Q: What are the target and the starting binder?

A: The target is the 3-deoxy-D-manno-octulosonate 8-phosphate phosphatase KdsC from Leptospira: MKKLLKRIFRIRFRNEDILKNLKLVIIDIDGVLTDGKLYYNESGEFFKIFDVKDGLGIKLLHQEATVAFLSGNPSEIIATRARALGIEHCYIGIENKKESLLSLMYQLKVSKDEVAYIGDDLNDLSVKQLVKLFVCPSDAHLLVKNKSDLILKSAGGNGAVREFADLVLEAKGKFHDYANGIAKSNV

The starting design is a 68-residue minibinder: SFTPEELARQREAVLRLLEQVMDGKLSPEEFASRIAGFARRAQRAALYVFRILDEDAYRATAKALGRR

Predicted structure:
């Protein structure tokens, strides 16, 4: 208990400046924005289930940092969700996540120190050295959790992305503004 | 603002106080009072520990710090 308490505290205390300074948040989809289940018929994948709490989290986070979706899955359902959330940077059917991430970082003129990536499985580890903060849901692969800088309490597709968005907004000093609706009332 | 040395002292002080709360030797309200003047980084990290480990302590501490 005390060893776990110290670890949780030190990780969160250390990451405050990183969270505050994030300019780009990359979100893997299957197992992060979803629970990782794929719903197939003879024609292929036919729907995905997203958590509404993650949707609001993404919209709020997008006010303070660029949010991008990066998936090896070619499903157009992902692009449809991105459009519904106002996410401009949505990359599906990606064979090489490392190359795609490097290209996006160059396009946006962001450095490693300003990037977080939320991933859940072994294919996401290829980008770990390109980002300052590698984040995973509570139900991520064991090896991914062992290499993550931050392990979320929430599971993929069950509020994990919302939890991370809240942490970033708190560190940037914006969480209370959005909780009270103040940031949305300006003209 | 706090110097790096002040932040390091606050980090270790919060860790000791968190252990006392978890041991039942300090209430969440007393804990909040003792850290009320600490850097927000220290307060947020303490709240995150409670969010993971003790939801009742989280709510009591957040309330006492004026956070919702």
């Amino acid at each position: 208990m005390k060893k776990l308490l110290k670890r949780i505290f030190r990780i969160r205390f250390r990451n405050e400046d990183i969270l505050k300074n994030l300019k780009l948040v990359i979100i893997d989809i299957d197992g992060v924005l979803t629970d990782g289940k794929l719903y197939y018929n003879e024609s292929g994948e036919f729907f995905k289930i997203f958590d509404v709490k993650d949707g609001l989290g993404i919209k709020l986070l997008h006010q303070e940092a660029t949010v991008a979706f990066l998936s090896g899955n070619p499903s157009e359902i992902i692009a449809t969700r991105a459009r519904a959330l106002g996410i401009e940077h949505c990359y599906i059917g990606i064979e090489n996540k490392k190359e795609s991430l490097l290209s996006l970082m160059y396009q946006l003129k962001v450095s490693k120190d300003e990037v977080a990536y939320i991933g859940d499985d072994l294919n996401d580890l290829s980008v770990k050295q390109l980002v300052k903060l590698f984040v995973c849901p509570s139900d991520a692969h064991l090896l991914v959790k062992n290499k993550s800088d931050l392990i979320l309490k929430s599971a993929g597709g069950n509020g994990a992305v919302r939890e991370f968005a809240d942490l970033v907004l708190e560190a940037k000093g914006k969480f209370h503004d959005y909780a009270n609706g103040i940031a949305k009332s300006n003209v | 603002s706090f110097t790096p040395e002040e932040l390091a002292r606050q980090r270790e002080a919060v860790l000791r106080l968190l252990e006392q709360v978890m041991d039942g030797k300090l209430s969440p309200e007393e804990f909040a009072s003792r850290i009320a003047g600490f850097a927000r980084r220290a307060q947020r990290a303490a709240l995150y520990v409670f969010r993971i480990l003790d939801e009742d302590a989280y709510r009591a501490t957040a309330k006492a710090l004026g956070r919702r």

Q: Where do they meet?

A: The binder's first and third helices lie against a mostly helical site. The target offers a hydrophobic strip of Leu5, Ile8, Phe9 and Phe13, bordered by charged residues such as Arg10, Arg12, Glu16, Asp17, Asp166 and Glu170. All structures and effects on binding here are computed, judged from a model's view of the interface rather than measured.

Q: What does Arg44Tyr do in the binder's third helix?

A: This mutant comes out behind in the prediction. Arg44 forms a salt bridge with the target's Glu16 and a hydrogen bond to the backbone of Glu170. Tyrosine still rests against Glu170 but makes neither polar link, which probably explains the loss. The starting sequence remains the working design.

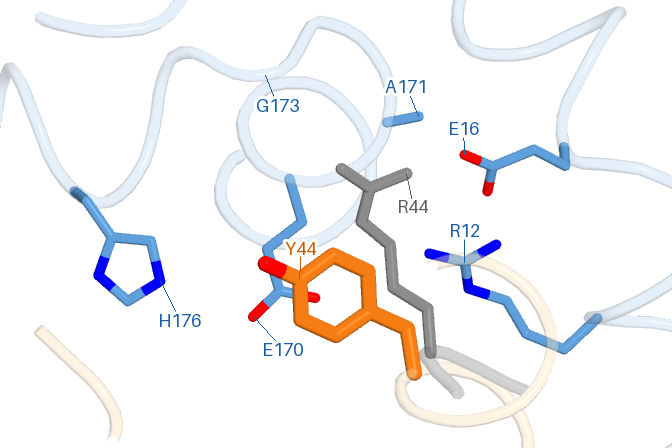
Arg44Tyr near the target's Arg12, Glu16 and Glu170, with the old side chain gray, the new one orange and target residues blue. These views use one predicted model apiece and draw its polar contacts as dashes; the discussion ignores those that don't recur across predictions.

Q: And Ala45Pro/Arg67Phe?

A: Predicted affinity is far lower, and the model cannot place the binder reliably. Ala45 nestles against the target's Phe9, Arg12 and Phe13, while Arg67, in the fourth helix, has no consistent partner. Proline could distort the third helix at the heart of the interface, though neither substitution is tested alone.

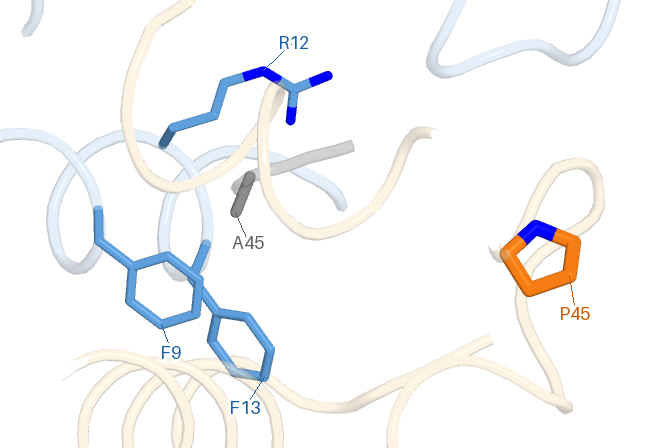
Ala45Pro, overlaid on the earlier pose, with the target's Phe9, Arg12 and Phe13.

Q: How does Arg41Trp fare?

A: It is predicted to destabilize the complex severely, leaving no trustworthy binding arrangement. Arg41, on the third helix, lies along the target's Phe13 and Glu16 and pairs with Asp17. Tryptophan cannot supply that charge, and its rigid ring may fit poorly where a flexible chain lay.

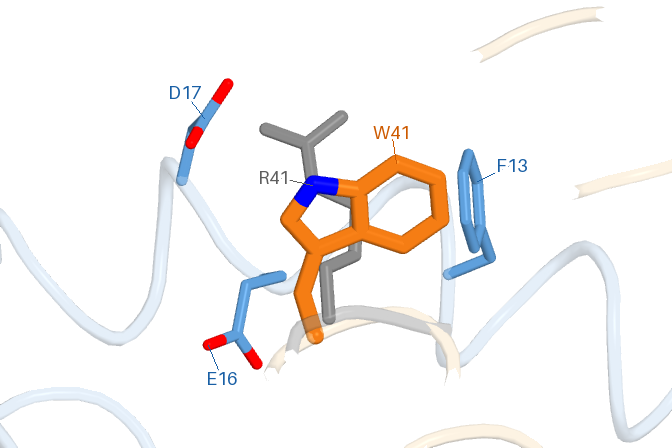
Arg41Trp, overlaid on the earlier pose, with the target's Phe13, Glu16 and Asp17.

Q: What about Leu53Phe?

A: Predicted affinity is essentially unchanged. Leu53, also on the third helix, touches the target's Met1, Leu5 and Ile8. Phenylalanine keeps these and reaches Leu4 too, so this spot seems to accept either hydrophobic side chain without rewarding the larger. The working design keeps leucine.

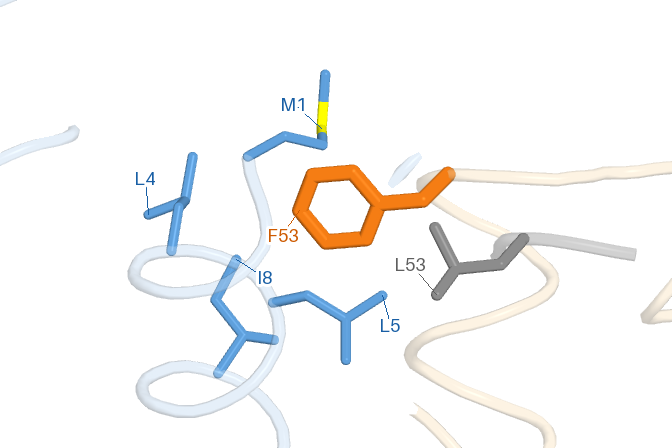
Leu53Phe beside the target's Met1, Leu4, Leu5 and Ile8.

Q: What happens with Tyr48Lys/Arg67Thr?

A: The pair falls far behind in the prediction, with no dependable placement on the target. Tyr48 sits on the third helix, against the target's Ile8, Arg12 and Leu167. Lysine would remove that ring and bring positive charge near Arg12. This is the likelier cause, since the binder's Arg67 lacks a stable contact, but the effects are not separated.

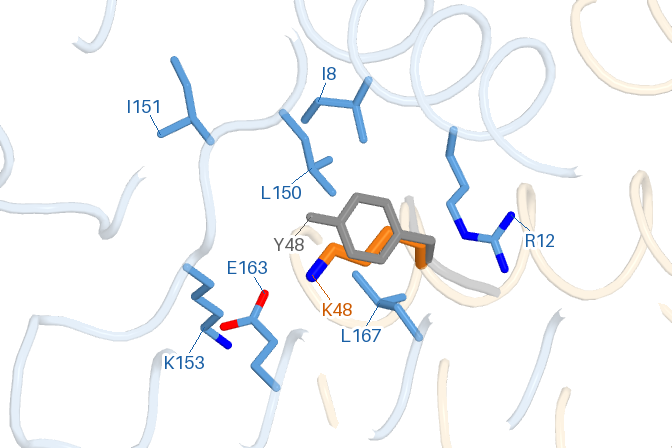
Tyr48Lys, overlaid on the earlier pose, with the target's Ile8, Arg12, Lys153 and Leu167.

Q: And Val14Trp/Arg41Glu?

A: Predicted affinity drops sharply, and the binder's position becomes uncertain. Val14, on the first helix, touches the target's Phe9, where tryptophan may be too bulky. Glutamate at binder position 41 would face the target's acidic Glu16 and Asp17, turning attraction into repulsion. Either could be responsible.

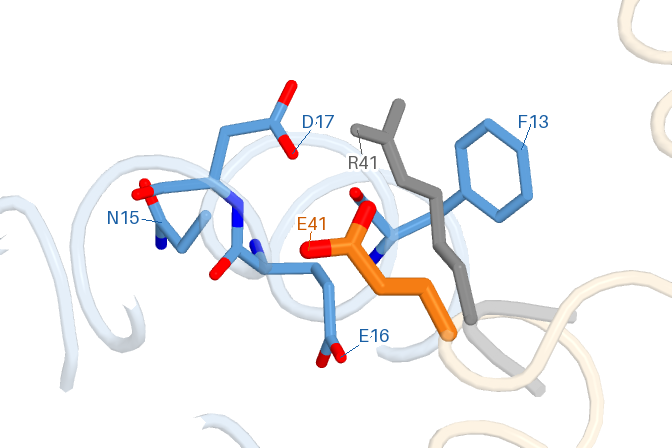
Arg41Glu, overlaid on the earlier pose, with the target's Phe13, Glu16 and Asp17.

Q: What does Leu15Ile do?

A: It comes out about level in the prediction. Leu15, on the first helix, leans on the target's Lys6 and Phe9, and isoleucine does likewise while also meeting Arg10. Similar size and hydrophobicity apparently suffice. The working design is still the starting one.

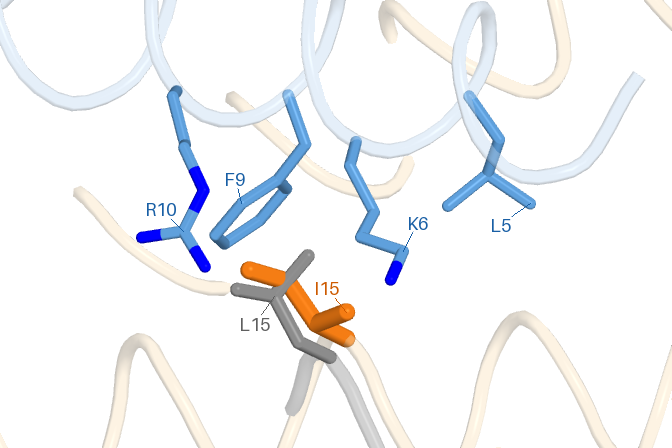
Leu15Ile among the target's Leu5, Lys6, Phe9 and Arg10.

Q: How about Arg11Glu?

A: Predicted affinity is higher. Arg11, on the first helix, rests on the target's Phe9 and Phe13. Glutamate preserves those contacts and adds salt bridges to the target's Arg10 and Arg14, so negative charge appears better suited to this basic patch. The mutant becomes the working design.

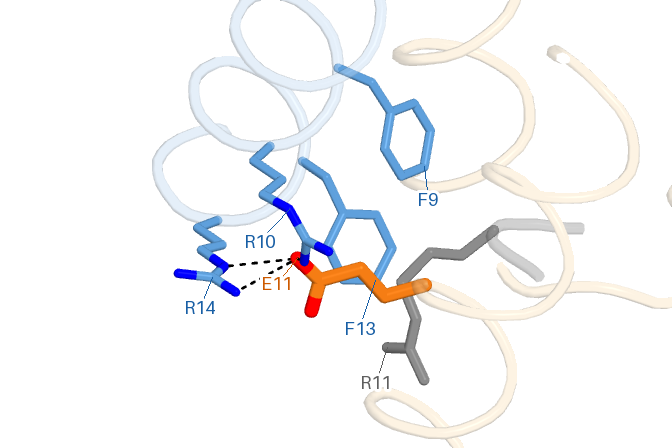
Arg11Glu with the target's Phe9, Arg10, Phe13 and Arg14.

Q: What does Ala42Trp do on that background?

A: The complex is predicted to be strongly destabilized, and no convincing pose emerges. Ala42, on the third helix, sits against the target's Phe13. There is probably too little room there for a tryptophan ring.

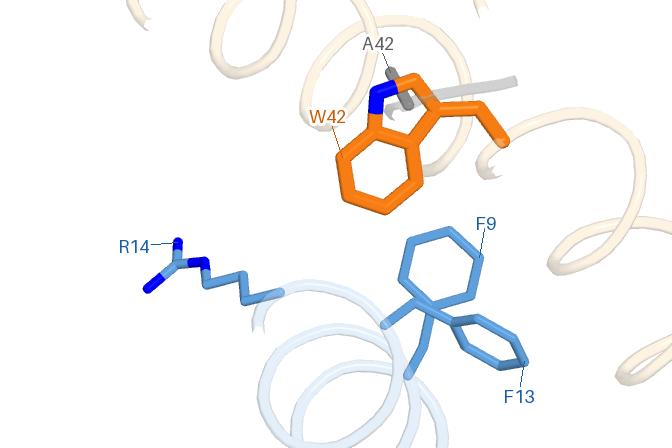
Ala42Trp near the target's Phe9, Phe13 and Arg14.

Q: And Arg41Ala?

A: It comes out behind the working design in the prediction. Alanine touches the target's Phe13 and Glu16, but the salt bridge to Asp17 disappears. A new one between the binder's Arg44 and the target's Glu170 does not make up for it. Taken with the tryptophan result, this suggests that position 41 benefits from a positive charge reaching Asp17.

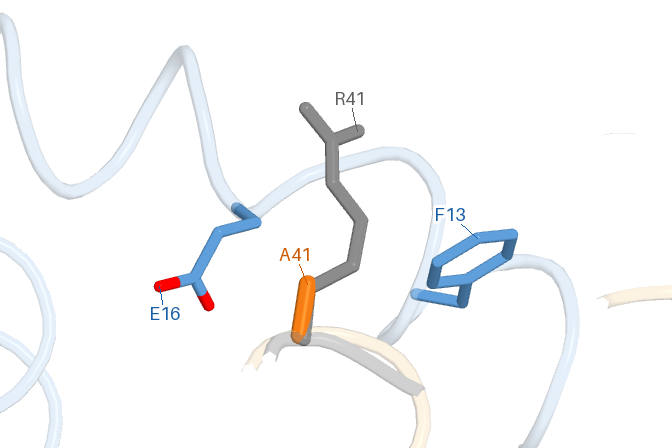
Arg41Ala by the target's Phe13 and Glu16, with the old binder overlaid on the new pose.

Q: What comes of Ala42Val/Arg44His?

A: Together they are predicted to stabilize the complex greatly. Valine touches the target's Phe9 as well as Phe13. In the working design, Arg44 pairs with the target's Glu16 but sits close to the like charges of Arg12 and Lys20. Histidine, usually neutral, hydrogen-bonds to Glu16 and fits against Arg12 and Glu170, plausibly easing that repulsion.

The pose also shifts, and the binder's Glu11 loses its bridge to the target's Arg14 while keeping the one to Arg10. This mutant alone cannot divide the credit, and both substitutions join Glu11 in the working design.

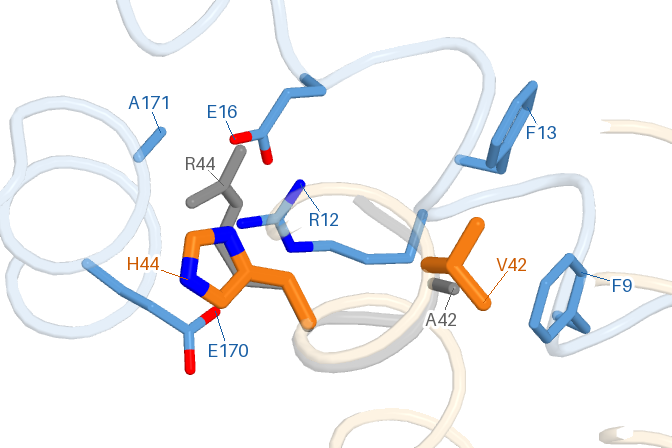
Ala42Val/Arg44His with the target's Phe9, Arg12, Phe13, Glu16 and Glu170, the old binder overlaid on the new pose.

Q: How does Arg51Lys compare?

A: Predicted affinity is lower. At this third-helix position, lysine retains the backbone hydrogen bond with the target's Lys153 but loses the salt bridge to Asp166. Charge alone seems insufficient, and arginine's longer reach and broader tip may be what engage that aspartate.

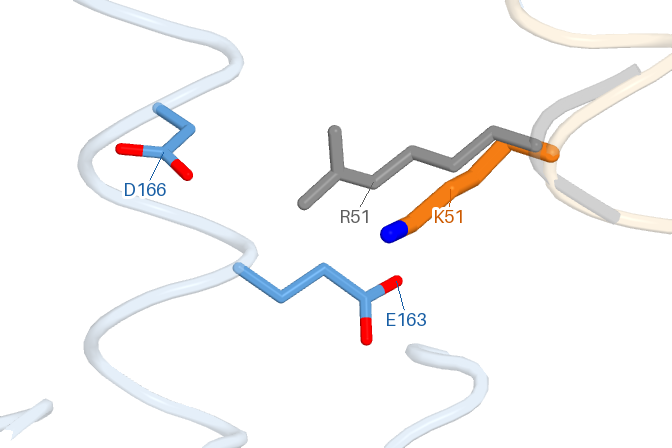
Arg51Lys near the target's Glu163 and Asp166.

Q: What about Val42Ala?

A: The prediction puts it far behind. Alanine keeps the target's Phe13 but no longer reaches Phe9, and the binder's Leu15 loses the target's Leu5. This reversal isolates valine's contribution, at least with His44 present. Valine seems to fill a gap that alanine leaves open and tryptophan would overfill.

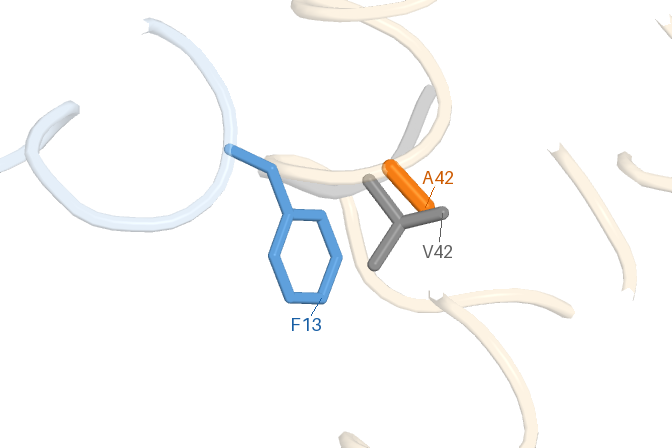
Val42Ala beside the target's Phe13, with the old binder overlaid on the new pose.

Q: And His44Asn/Tyr48Asp?

A: Predicted affinity is much lower. Asparagine still hydrogen-bonds to the target's Glu16 but gives up Arg12 and Glu170. Aspartate touches only Arg12, abandoning the target's Ile8, Ile11 and Leu167, which tyrosine covers. The binder's Arg51 also loses its bridge to Asp166. The missing rings probably cost packing, though the share of each is unknown.

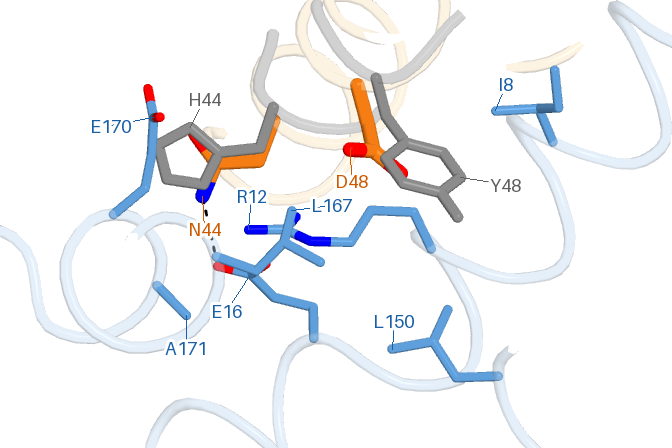
His44Asn/Tyr48Asp with the target's Ile8, Arg12, Glu16, Leu167 and Glu170.

Q: What does His44Ile do?

A: It is predicted to destabilize the complex substantially. Isoleucine touches the target's Glu170 but loses Arg12 and Glu16, and it cannot hydrogen-bond through its side chain. Tyrosine also misses Glu16 at this position, so a compact polar ring appears to suit these charged neighbors better than hydrophobic bulk.

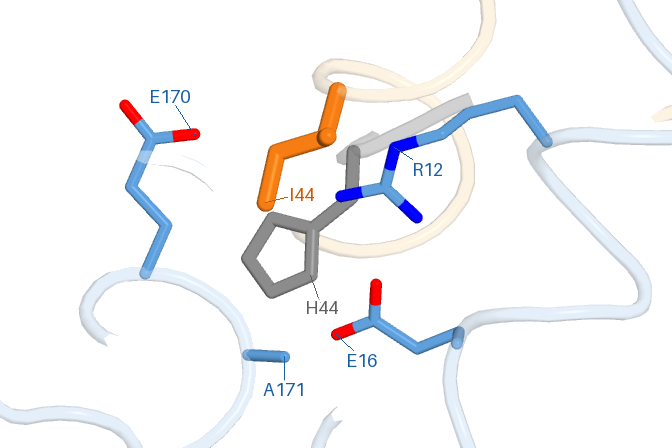
His44Ile among the target's Arg12, Glu16, Glu170 and Ala171.

Q: Which design is best overall?

A: Arg11Glu/Ala42Val/Arg44His, which comes out far ahead of the start in the prediction and has a confidently modelled interface: SFTPEELARQEEAVLRLLEQVMDGKLSPEEFASRIAGFARRVQHAALYVFRILDEDAYRATAKALGRR

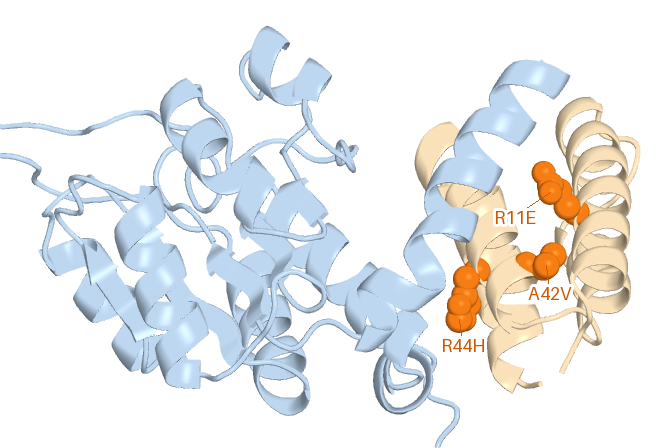
The whole final complex, with the target pale blue, the binder pale orange and side chains that differ from the start as orange spheres.

Q: What does this target want from a binder?

A: The predictions favor a closely fitted hydrophobic center over the target's Ile8, Phe9 and Phe13, with valine at binder position 42. The binder's Val14, Ala45, Tyr48 and Val49 complete that surface, although none is tested alone. Positions 15 and 53 accept the hydrophobic alternatives tried, without predicted gain.

Around that center, they favor matched polar partners: binder Glu11 for the target's Arg10, Arg41 for Asp17, His44 for Glu16, and Arg51 for Asp166. They disfavor tryptophan at binder positions 41 and 42, trimming either to alanine, tyrosine or isoleucine at 44, and lysine at 51. On the less certain evidence of paired substitutions, they also argue against tryptophan at 14, glutamate at 41, proline at 45, and a charged side chain in place of Tyr48.